Q: How does an antibody grip a surface where acidic and basic side chains lie among hydrophobic ones? The target is a NIL domain-containing protein from Bacteroidota.

Target sequence: MKLNLLSCDAQRPDRRAIANCIVAISSNISESLSNELTGILLEGDAVEIEIEDKDTASALRALRKLDIDYEIIE

Starting antibody Fv: VH: QVQLVESGGGVVQPGRSLRLSCAASGFTFKYAIMHWVRQTPDRGLEWVAIIEDDGSEKFYADSVKGRFTISRDNYKNTLYLQMNSLRAEDTAVYFCARGADSERSRFLLKYWGQGTLVTVSS VL: DIQMTQSPSTLSASVGDRVTITCRASQSIYDNLAWYQQKPGKAPKLLIYKASRLFTGVPSRFSGSGSGTEFTLTISGLQPDDFVTYYCLQYDSPGTFGQGTKVEIK

In silico complex, binder last:
Amino acid sequence: MKLNLLSCDAQRPDRRAIANCIVAISSNISESLSNELTGILLEGDAVEIEIEDKDTASALRALRKLDIDYEIIE
Amino acid sequence: QVQLVESGGGVVQPGRSLRLSCAASGFTFKYAIMHWVRQTPDRGLEWVAIIEDDGSEKFYADSVKGRFTISRDNYKNTLYLQMNSLRAEDTAVYFCARGADSERSRFLLKYWGQGTLVTVSS
Amino acid sequence: DIQMTQSPSTLSASVGDRVTITCRASQSIYDNLAWYQQKPGKAPKLLIYKASRLFTGVPSRFSGSGSGTEFTLTISGLQPDDFVTYYCLQYDSPGTFGQGTKVEIK
Repeated sequence: MKLNLLSCDAQRPDRRAIANCIVAISSNISESLSNELTGILLEGDAVEIEIEDKDTASALRALRKLDIDYEIIE
Repeated sequence: QVQLVESGGGVVQPGRSLRLSCAASGFTFKYAIMHWVRQTPDRGLEWVAIIEDDGSEKFYADSVKGRFTISRDNYKNTLYLQMNSLRAEDTAVYFCARGADSERSRFLLKYWGQGTLVTVSS
Repeated sequence: DIQMTQSPSTLSASVGDRVTITCRASQSIYDNLAWYQQKPGKAPKLLIYKASRLFTGVPSRFSGSGSGTEFTLTISGLQPDDFVTYYCLQYDSPGTFGQGTKVEIK
């Protein structure tokens, strides 16, 4: 499943938690790439990631709890 | 391409019940936070209820708490509003709406249906 | 409950004009403010969210500004389809709408 991560809506975004979440839910994203993608997202630009289909509900809840708005790409 | 279509509105007497439905398409309904909002000419727009994507949490405006129940069927891609003990002040156009997906912005209403009219009168 | 005070209630303008609509919140809502357009007999449509971000497909003549308690919607170069009603929504908590501003042709 592909997601477009649009923004983090938190008042004080948890940069480390977001980067760890992206590594945990994504197929084949390194810590280094995840840190870079997190930086882009927090600067206000959208980033695209691919997540494992069998863990979709859990992944989306984790993103929602981190105040990340997303869009599912078909 | 997001589509929300409300139905079940009509004219009912005070104290009676009515069930509204909202058919959803063009997005993955089972992962979306959903709302009901109503509008009257004299009171304007009023948020009514929110339901989480899995139905585990529900919240209501004080004006409807205890009388209205929001629910969803994620297999049928349908949102519901069960309205019991209807009063004249419940007369409104009822909209279903899709919220933003982040917890911080879940009350942001991104997409709205066309609305269905509920009239409560003798 | 967070109250939203929207002004003016009615605004008269001509095609091509620049108009400004204001919403004030009873307490800080940070930037959690949205603007909606509603044509007669239709549902509201999202224009602006997070005070200043355009929603998908919204023309650039719409712009938003503000934070905390005071917010503005600006329409630069009014078009015929813009003579409708506008609402603000705070979404820092369970949503509260302004009472609306009707933009009428002069």

A: It has to complement the charges and cover the nonpolar patches without stranding polar groups. All structures and binding outcomes here come from computation, not measurement. HC and LC mark the antibody's heavy and light chains, each numbered sequentially; residues with neither label are the target's. Each variant is compared with the baseline, the best design so far.

Q: In CDR-H2, HC Asp53 forms salt bridges with target Arg61 and Arg64, and HC Asp54 with Arg61. In CDR-H3, HC Ser105 hydrogen-bonds to Asp9. What about HC Asp53 to Phe, Asp54 to Ile and Ser105 to Arg?

A: The variant scores below the baseline. HC Phe53 lies against Leu60 and both arginines, HC Ile54 hardly reaches the target, and HC Arg105 pairs with Asp9 and Asp69. Leaving the target arginines without those acidic partners may outweigh the gains.

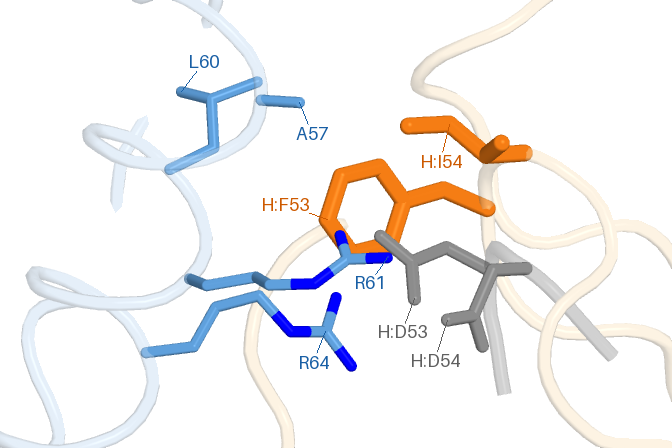
HC Asp53 to Phe and Asp54 to Ile near target Arg61 and Arg64, with old side chains gray, new ones orange and target residues blue. Each close-up shows one of several predicted models, with close polar atoms joined by dashes; some don't hold up in repeat predictions, and the text doesn't count them.

Q: LC Tyr30, in CDR-L1, rests against Gln11. What does an edit to Pro do?

A: Predicted affinity is about unchanged. Proline also touches Gln11, so the aromatic ring seems dispensable.

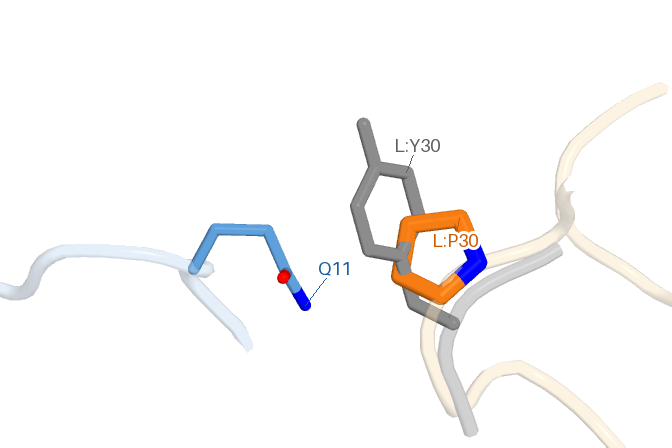
LC Tyr30 to Pro beside target Gln11.

Q: HC Thr28, in CDR-H1, grazes Ile72. HC Asp101 touches Tyr70 and makes a backbone hydrogen bond to Asp69, close to that residue's like charge. HC Arg104 contacts Asp9 and Asp67. Suppose HC Thr28 goes to Ile, Asp101 to Gln and Arg104 to Glu?

A: This ranks higher and becomes the baseline. HC Ile28 packs against Ile72, and HC Gln101 keeps the old contacts without the repulsion. HC Glu104 hydrogen-bonds to Gln11 but puts negative charge near Asp67. Better packing and charge relief at Asp69 are plausible causes, though no edit is isolated.

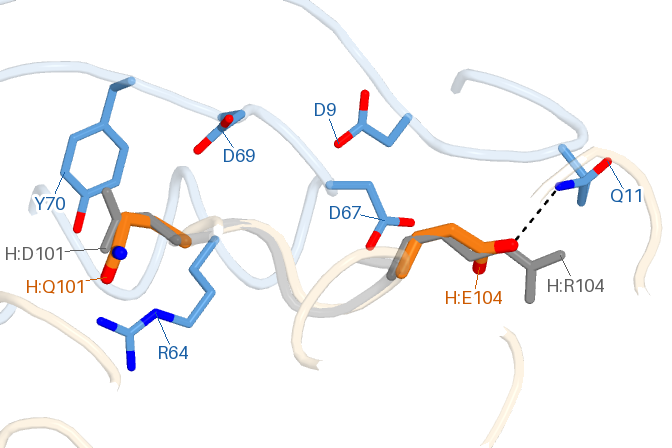
HC Arg104 to Glu and Asp101 to Gln, with target Gln11, Asp67, Asp69 and Tyr70.

Q: HC Ala100 just brushes Asp69, while HC Lys110 bridges Asp69 and Glu71. How about HC Ala100 to Arg with Lys110 to His?

A: The modelled interaction gets weaker. HC Arg100 forms salt bridges with Asp9 and Asp69, but HC His110 loses the lysine's, and HC Ser102 slips off Ile68 and Asp69. The relocated charge apparently fails to compensate.

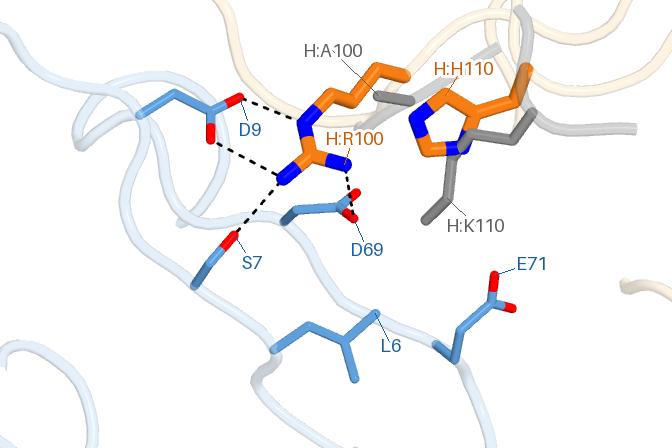
HC Ala100 to Arg and Lys110 to His, with target Asp9, Asp69 and Glu71.

Q: HC Ile28 sits against Ile72. What if it becomes Tyr?

A: The two rank about level, and isoleucine stays. Tyrosine covers Ile72 and also reaches Glu74, with no evident benefit.

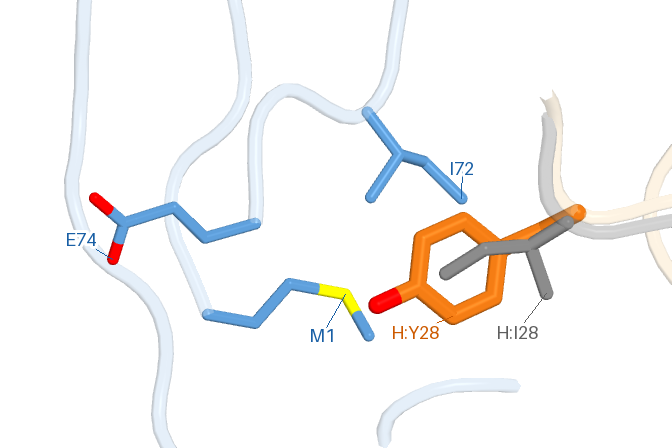
HC Ile28 to Tyr near target Ile72 and Glu74.

Q: HC Ser102 hydrogen-bonds to Asp9 and nestles against Asp67, Ile68 and Asp69. HC Lys110 holds its two acids, and LC Arg53, in CDR-L2, engages Ser7, Cys8 and Asp9. What follows from HC Ser102 to Gly, HC Lys110 to Phe and LC Arg53 to Leu?

A: It is predicted to bind far worse, and no reliable docking emerges. Three polar partners of the target's acids vanish together, so the blame cannot be divided.

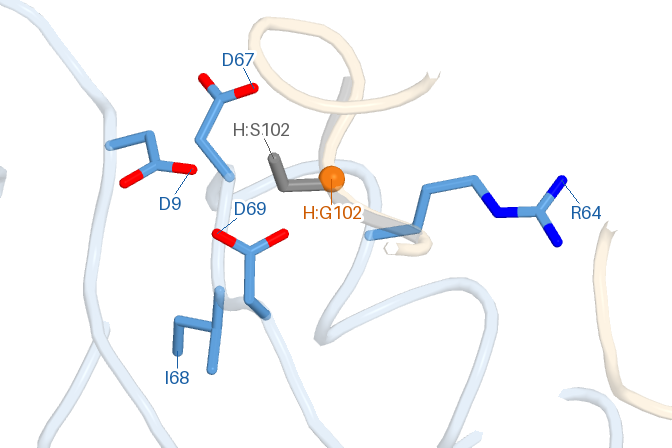
HC Ser102 to Gly, with target Asp9, Asp67, Ile68 and Asp69.

Q: And HC Ser102 to Phe alone, in that same niche by Asp9?

A: Predicted affinity decreases sharply, and the antibody's placement becomes uncertain. A bulky ring probably cannot fit there, and it offers Asp9 no hydrogen bond.

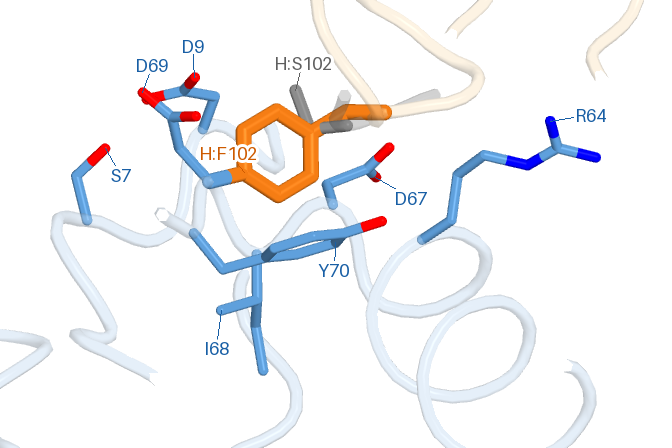
HC Ser102 to Phe, with target Asp9, Asp67, Ile68 and Asp69.

Q: HC Arg98 pairs with Glu71, and LC Asp31 hydrogen-bonds to Gln11. How do HC Arg98 to Ser and LC Asp31 to Glu fare?

A: They score far below the baseline. Neither new residue keeps a stable contact. Serine cannot replace the salt bridge, and glutamate may be too long for Gln11; either loss could be responsible.

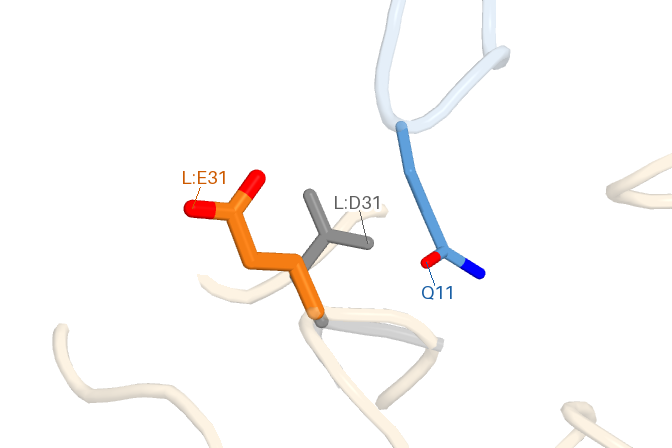
LC Asp31 to Glu beside target Gln11.

Q: HC Asp53 pairs with Arg64, and LC Lys50 hydrogen-bonds to the Asp9 backbone. What about HC Asp53 to Thr with LC Lys50 to Tyr?

A: The variant ranks much lower. HC Thr53 has no lasting contact, while LC Tyr50 bonds to the backbone of Asp9 and Gln11. The antibody shifts, pulling HC Tyr31 off Thr56, Leu60 and Ile72. A lost anchor or the added bulk could drive that movement.

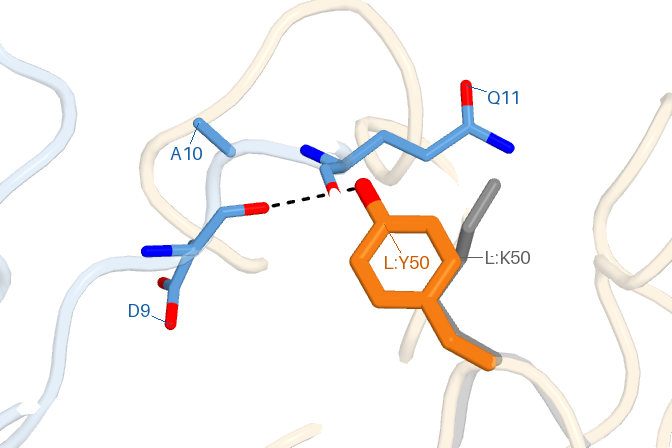
LC Lys50 to Tyr near target Asp9, Ala10 and Gln11, with the old binder laid onto the new pose.

Q: HC Ser102 bonds to Asp9, and HC Glu103 shares a backbone hydrogen bond with Arg64. Suppose HC Ser102 becomes Lys and Glu103 becomes Gln?

A: The modelled interaction gets much weaker, without a trustworthy pose. Lysine suits nearby acids in charge but may be too long for the niche. The glutamine's share is unknown.

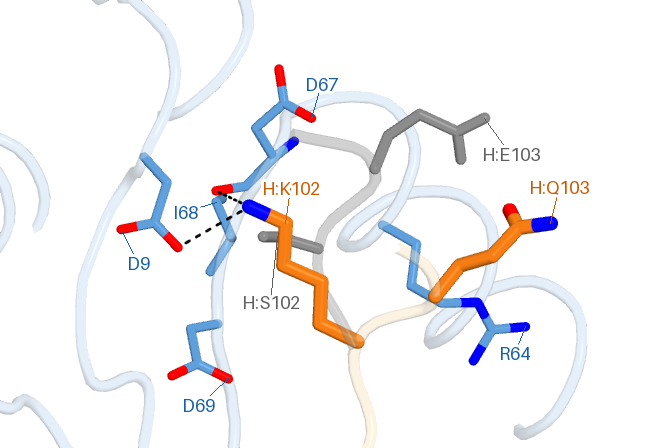
HC Ser102 to Lys and Glu103 to Gln, with target Asp9, Arg64 and Asp67.

Q: HC Tyr31 covers Thr56, Ala57, Leu60 and Ile72. HC Ile33 grazes Arg64, and HC Ala100 grazes Asp69. What of HC Tyr31 to Phe, Ile33 to Glu and Ala100 to His?

A: Predicted affinity decreases greatly. HC Phe31 keeps most of the packing, HC Glu33 finds no stable partner, and HC His100 hydrogen-bonds to Asp9 and Asp69. HC Ser102 loses Ile68 and Asp69, as it did alongside HC Arg100, hinting that bulk at that position displaces the loop.

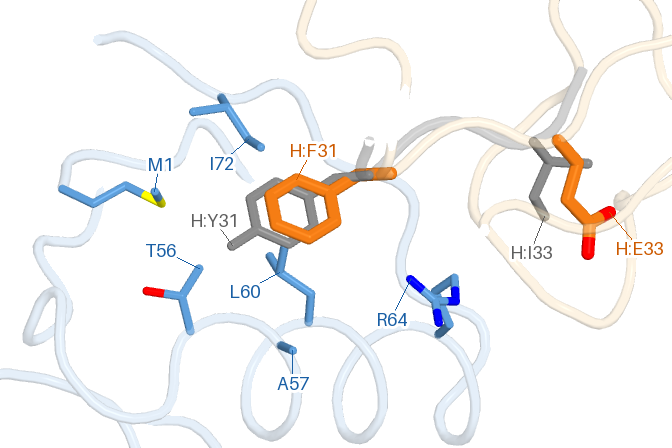
HC Tyr31 to Phe and Ile33 to Glu, with target Thr56, Leu60, Arg64 and Ile72.

Q: With HC Tyr31 on that patch, HC Ser102 at Asp9 and HC Glu103 at Arg64, what if they become Arg, Thr and Ala, respectively?

A: This is predicted to bind much worse, and its position is unresolved. Arginine may suit the largely nonpolar patch poorly, and even threonine's extra methyl might crowd the niche, but the edits are confounded.

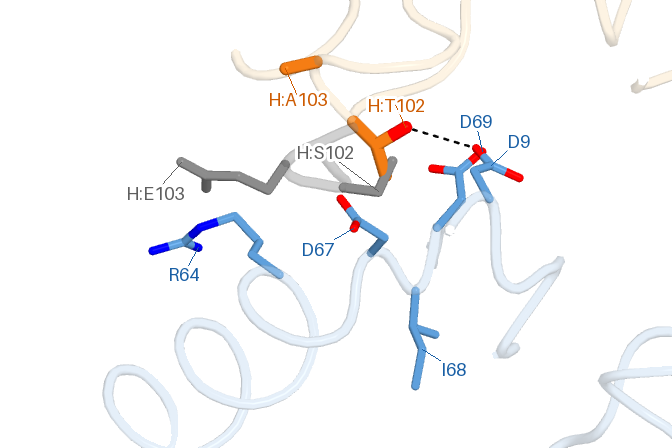
HC Ser102 to Thr and Glu103 to Ala, with target Asp9, Arg64 and Ile68.

Q: HC Gln101 touches Tyr70 and bonds through its backbone to Asp69. LC Asn32 scarcely reaches Gln11. How about HC Gln101 to Ala with LC Asn32 to Tyr?

A: The pair scores above the baseline and is carried forward. HC Ala101 keeps both contacts and touches Arg64, so a long side chain seems unnecessary. LC Tyr32 packs against Gln11 and hydrogen-bonds to it and the Asp9 backbone. That reach may explain the gain, though the edits come together.

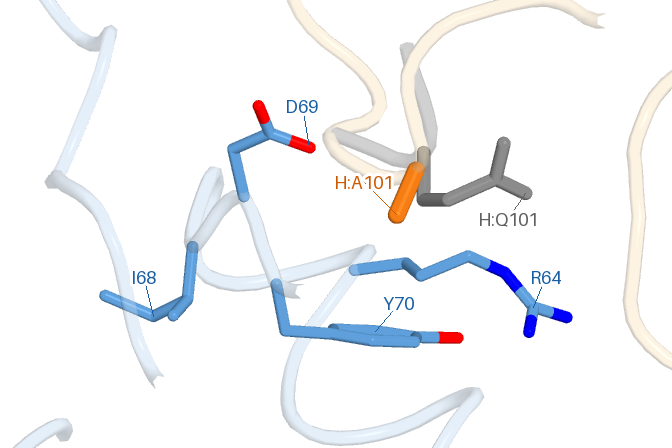
HC Gln101 to Ala, with target Arg64, Asp69 and Tyr70.

Q: HC Lys110 still bridges Asp69 and Glu71. What does Asn do there?

A: It ranks far lower. Short, neutral asparagine holds neither acid. As the only edit, it points to a need for lysine's charge and reach.

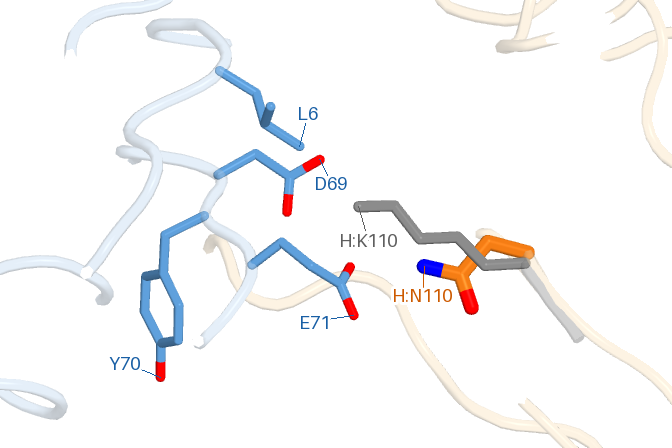
HC Lys110 to Asn near target Asp69 and Glu71.

Q: HC Tyr31 now also touches Met1, HC Ser102 bonds to Asp9, and HC Glu104 lies against Asp9 and Asp67. What about HC Tyr31 to Leu, Ser102 to Phe and Glu104 to His?

A: The variant scores far below the baseline, with no dependable arrangement of the complex. HC Phe102 has that effect alone, so little can be inferred about the other edits.

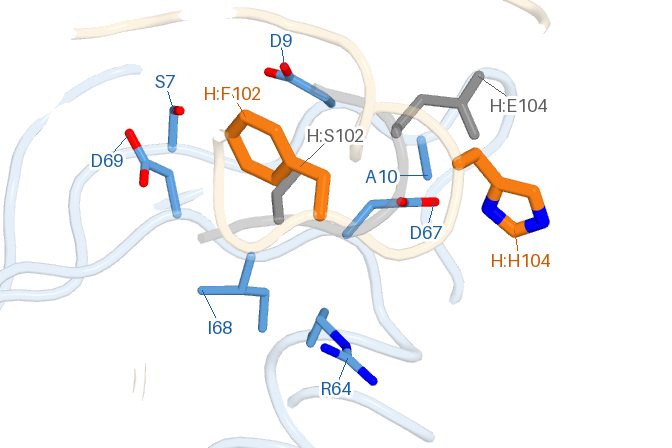
HC Ser102 to Phe and Glu104 to His, with target Asp9, Asp67 and Ile68.

Q: LC Arg53 hydrogen-bonds to Ser7 and forms a salt bridge with Asp9. Suppose it becomes His?

A: The modelled interaction is about as strong, and arginine stays. Histidine makes no consistent contact, so this bridge looks expendable, perhaps because Asp9 has other partners.

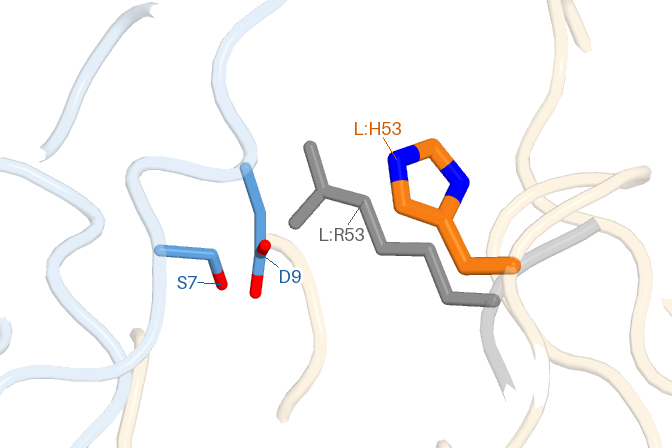
LC Arg53 to His near target Ser7 and Asp9.

Q: HC Glu104 touches Asp9 and makes a backbone hydrogen bond to Asp67, near its negative charge. What happens on returning it to Arg?

A: Predicted affinity increases, making this the baseline. Arginine keeps the same contacts, so relief of repulsion is the likely reason. The earlier three-edit gain may have come despite the glutamate.

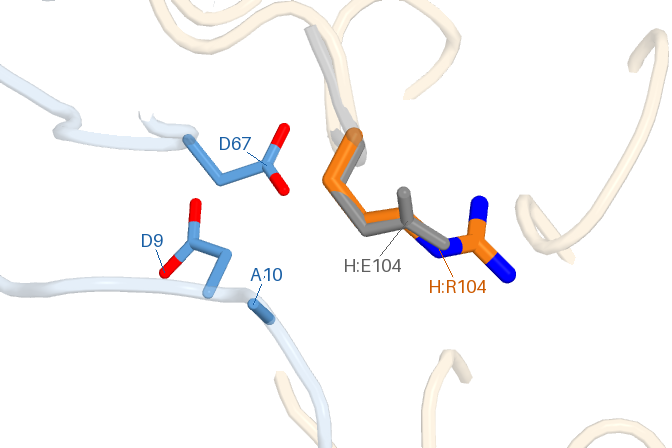
HC Glu104 to Arg, with target Asp9 and Asp67.

Q: LC Tyr30 still leans on Gln11. What about Asn?

A: It scores about the same, and tyrosine stays. Asparagine maintains the contact, as proline does, suggesting a tolerant position.

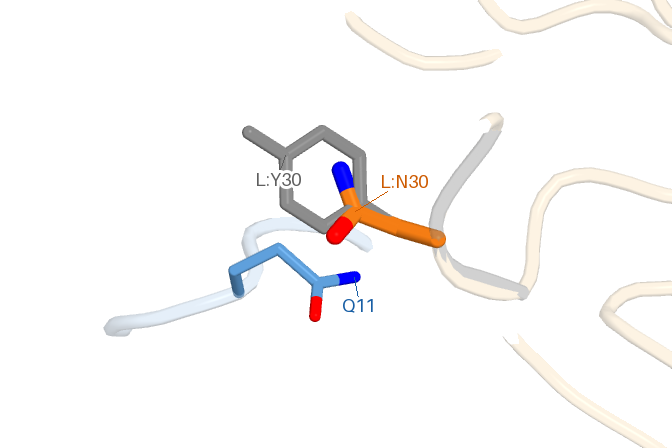
LC Tyr30 to Asn beside target Gln11.

Q: Which design is best overall?

A: The one carrying HC Thr28 to Ile, HC Asp101 to Ala and LC Asn32 to Tyr, with HC Arg104 restored. It is predicted to bind far better than the start, and its interface is modelled with confidence.

Its sequences: VH: QVQLVESGGGVVQPGRSLRLSCAASGFIFKYAIMHWVRQTPDRGLEWVAIIEDDGSEKFYADSVKGRFTISRDNYKNTLYLQMNSLRAEDTAVYFCARGAASERSRFLLKYWGQGTLVTVSS VL: DIQMTQSPSTLSASVGDRVTITCRASQSIYDYLAWYQQKPGKAPKLLIYKASRLFTGVPSRFSGSGSGTEFTLTISGLQPDDFVTYYCLQYDSPGTFGQGTKVEIK

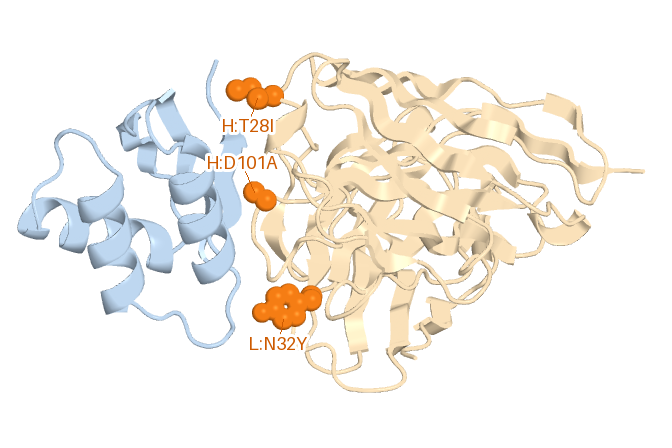
The whole final complex, with the target pale blue, the binder pale orange and side chains that differ from the start as orange spheres.

Q: What does this target want from a binder?

A: The predictions favor a CDR-H3 fitted to the acidic stretch from Asp67 to Glu71 and to nearby Asp9. The clearest preferences come from single edits: small, polar HC Ser102 over a bulky ring, positive HC Lys110 at Asp69 and Glu71, and arginine over glutamate at HC 104.

Combined edits give softer support for HC Arg98 at Glu71, a neutral residue at HC 101, and acidic HC Asp53 and Asp54 facing Arg61 and Arg64. They also favor HC Tyr31 and Ile28 on the hydrophobic patch around Leu60 and Ile72, and hydrogen bonds from LC Asp31 and Tyr32 to Gln11. LC 30 and LC 53 allow some freedom.

The predictions argue against crowding HC 100 or HC 102, placing acids beside the target's acids, and giving up the heavy chain's salt bridges for contacts elsewhere.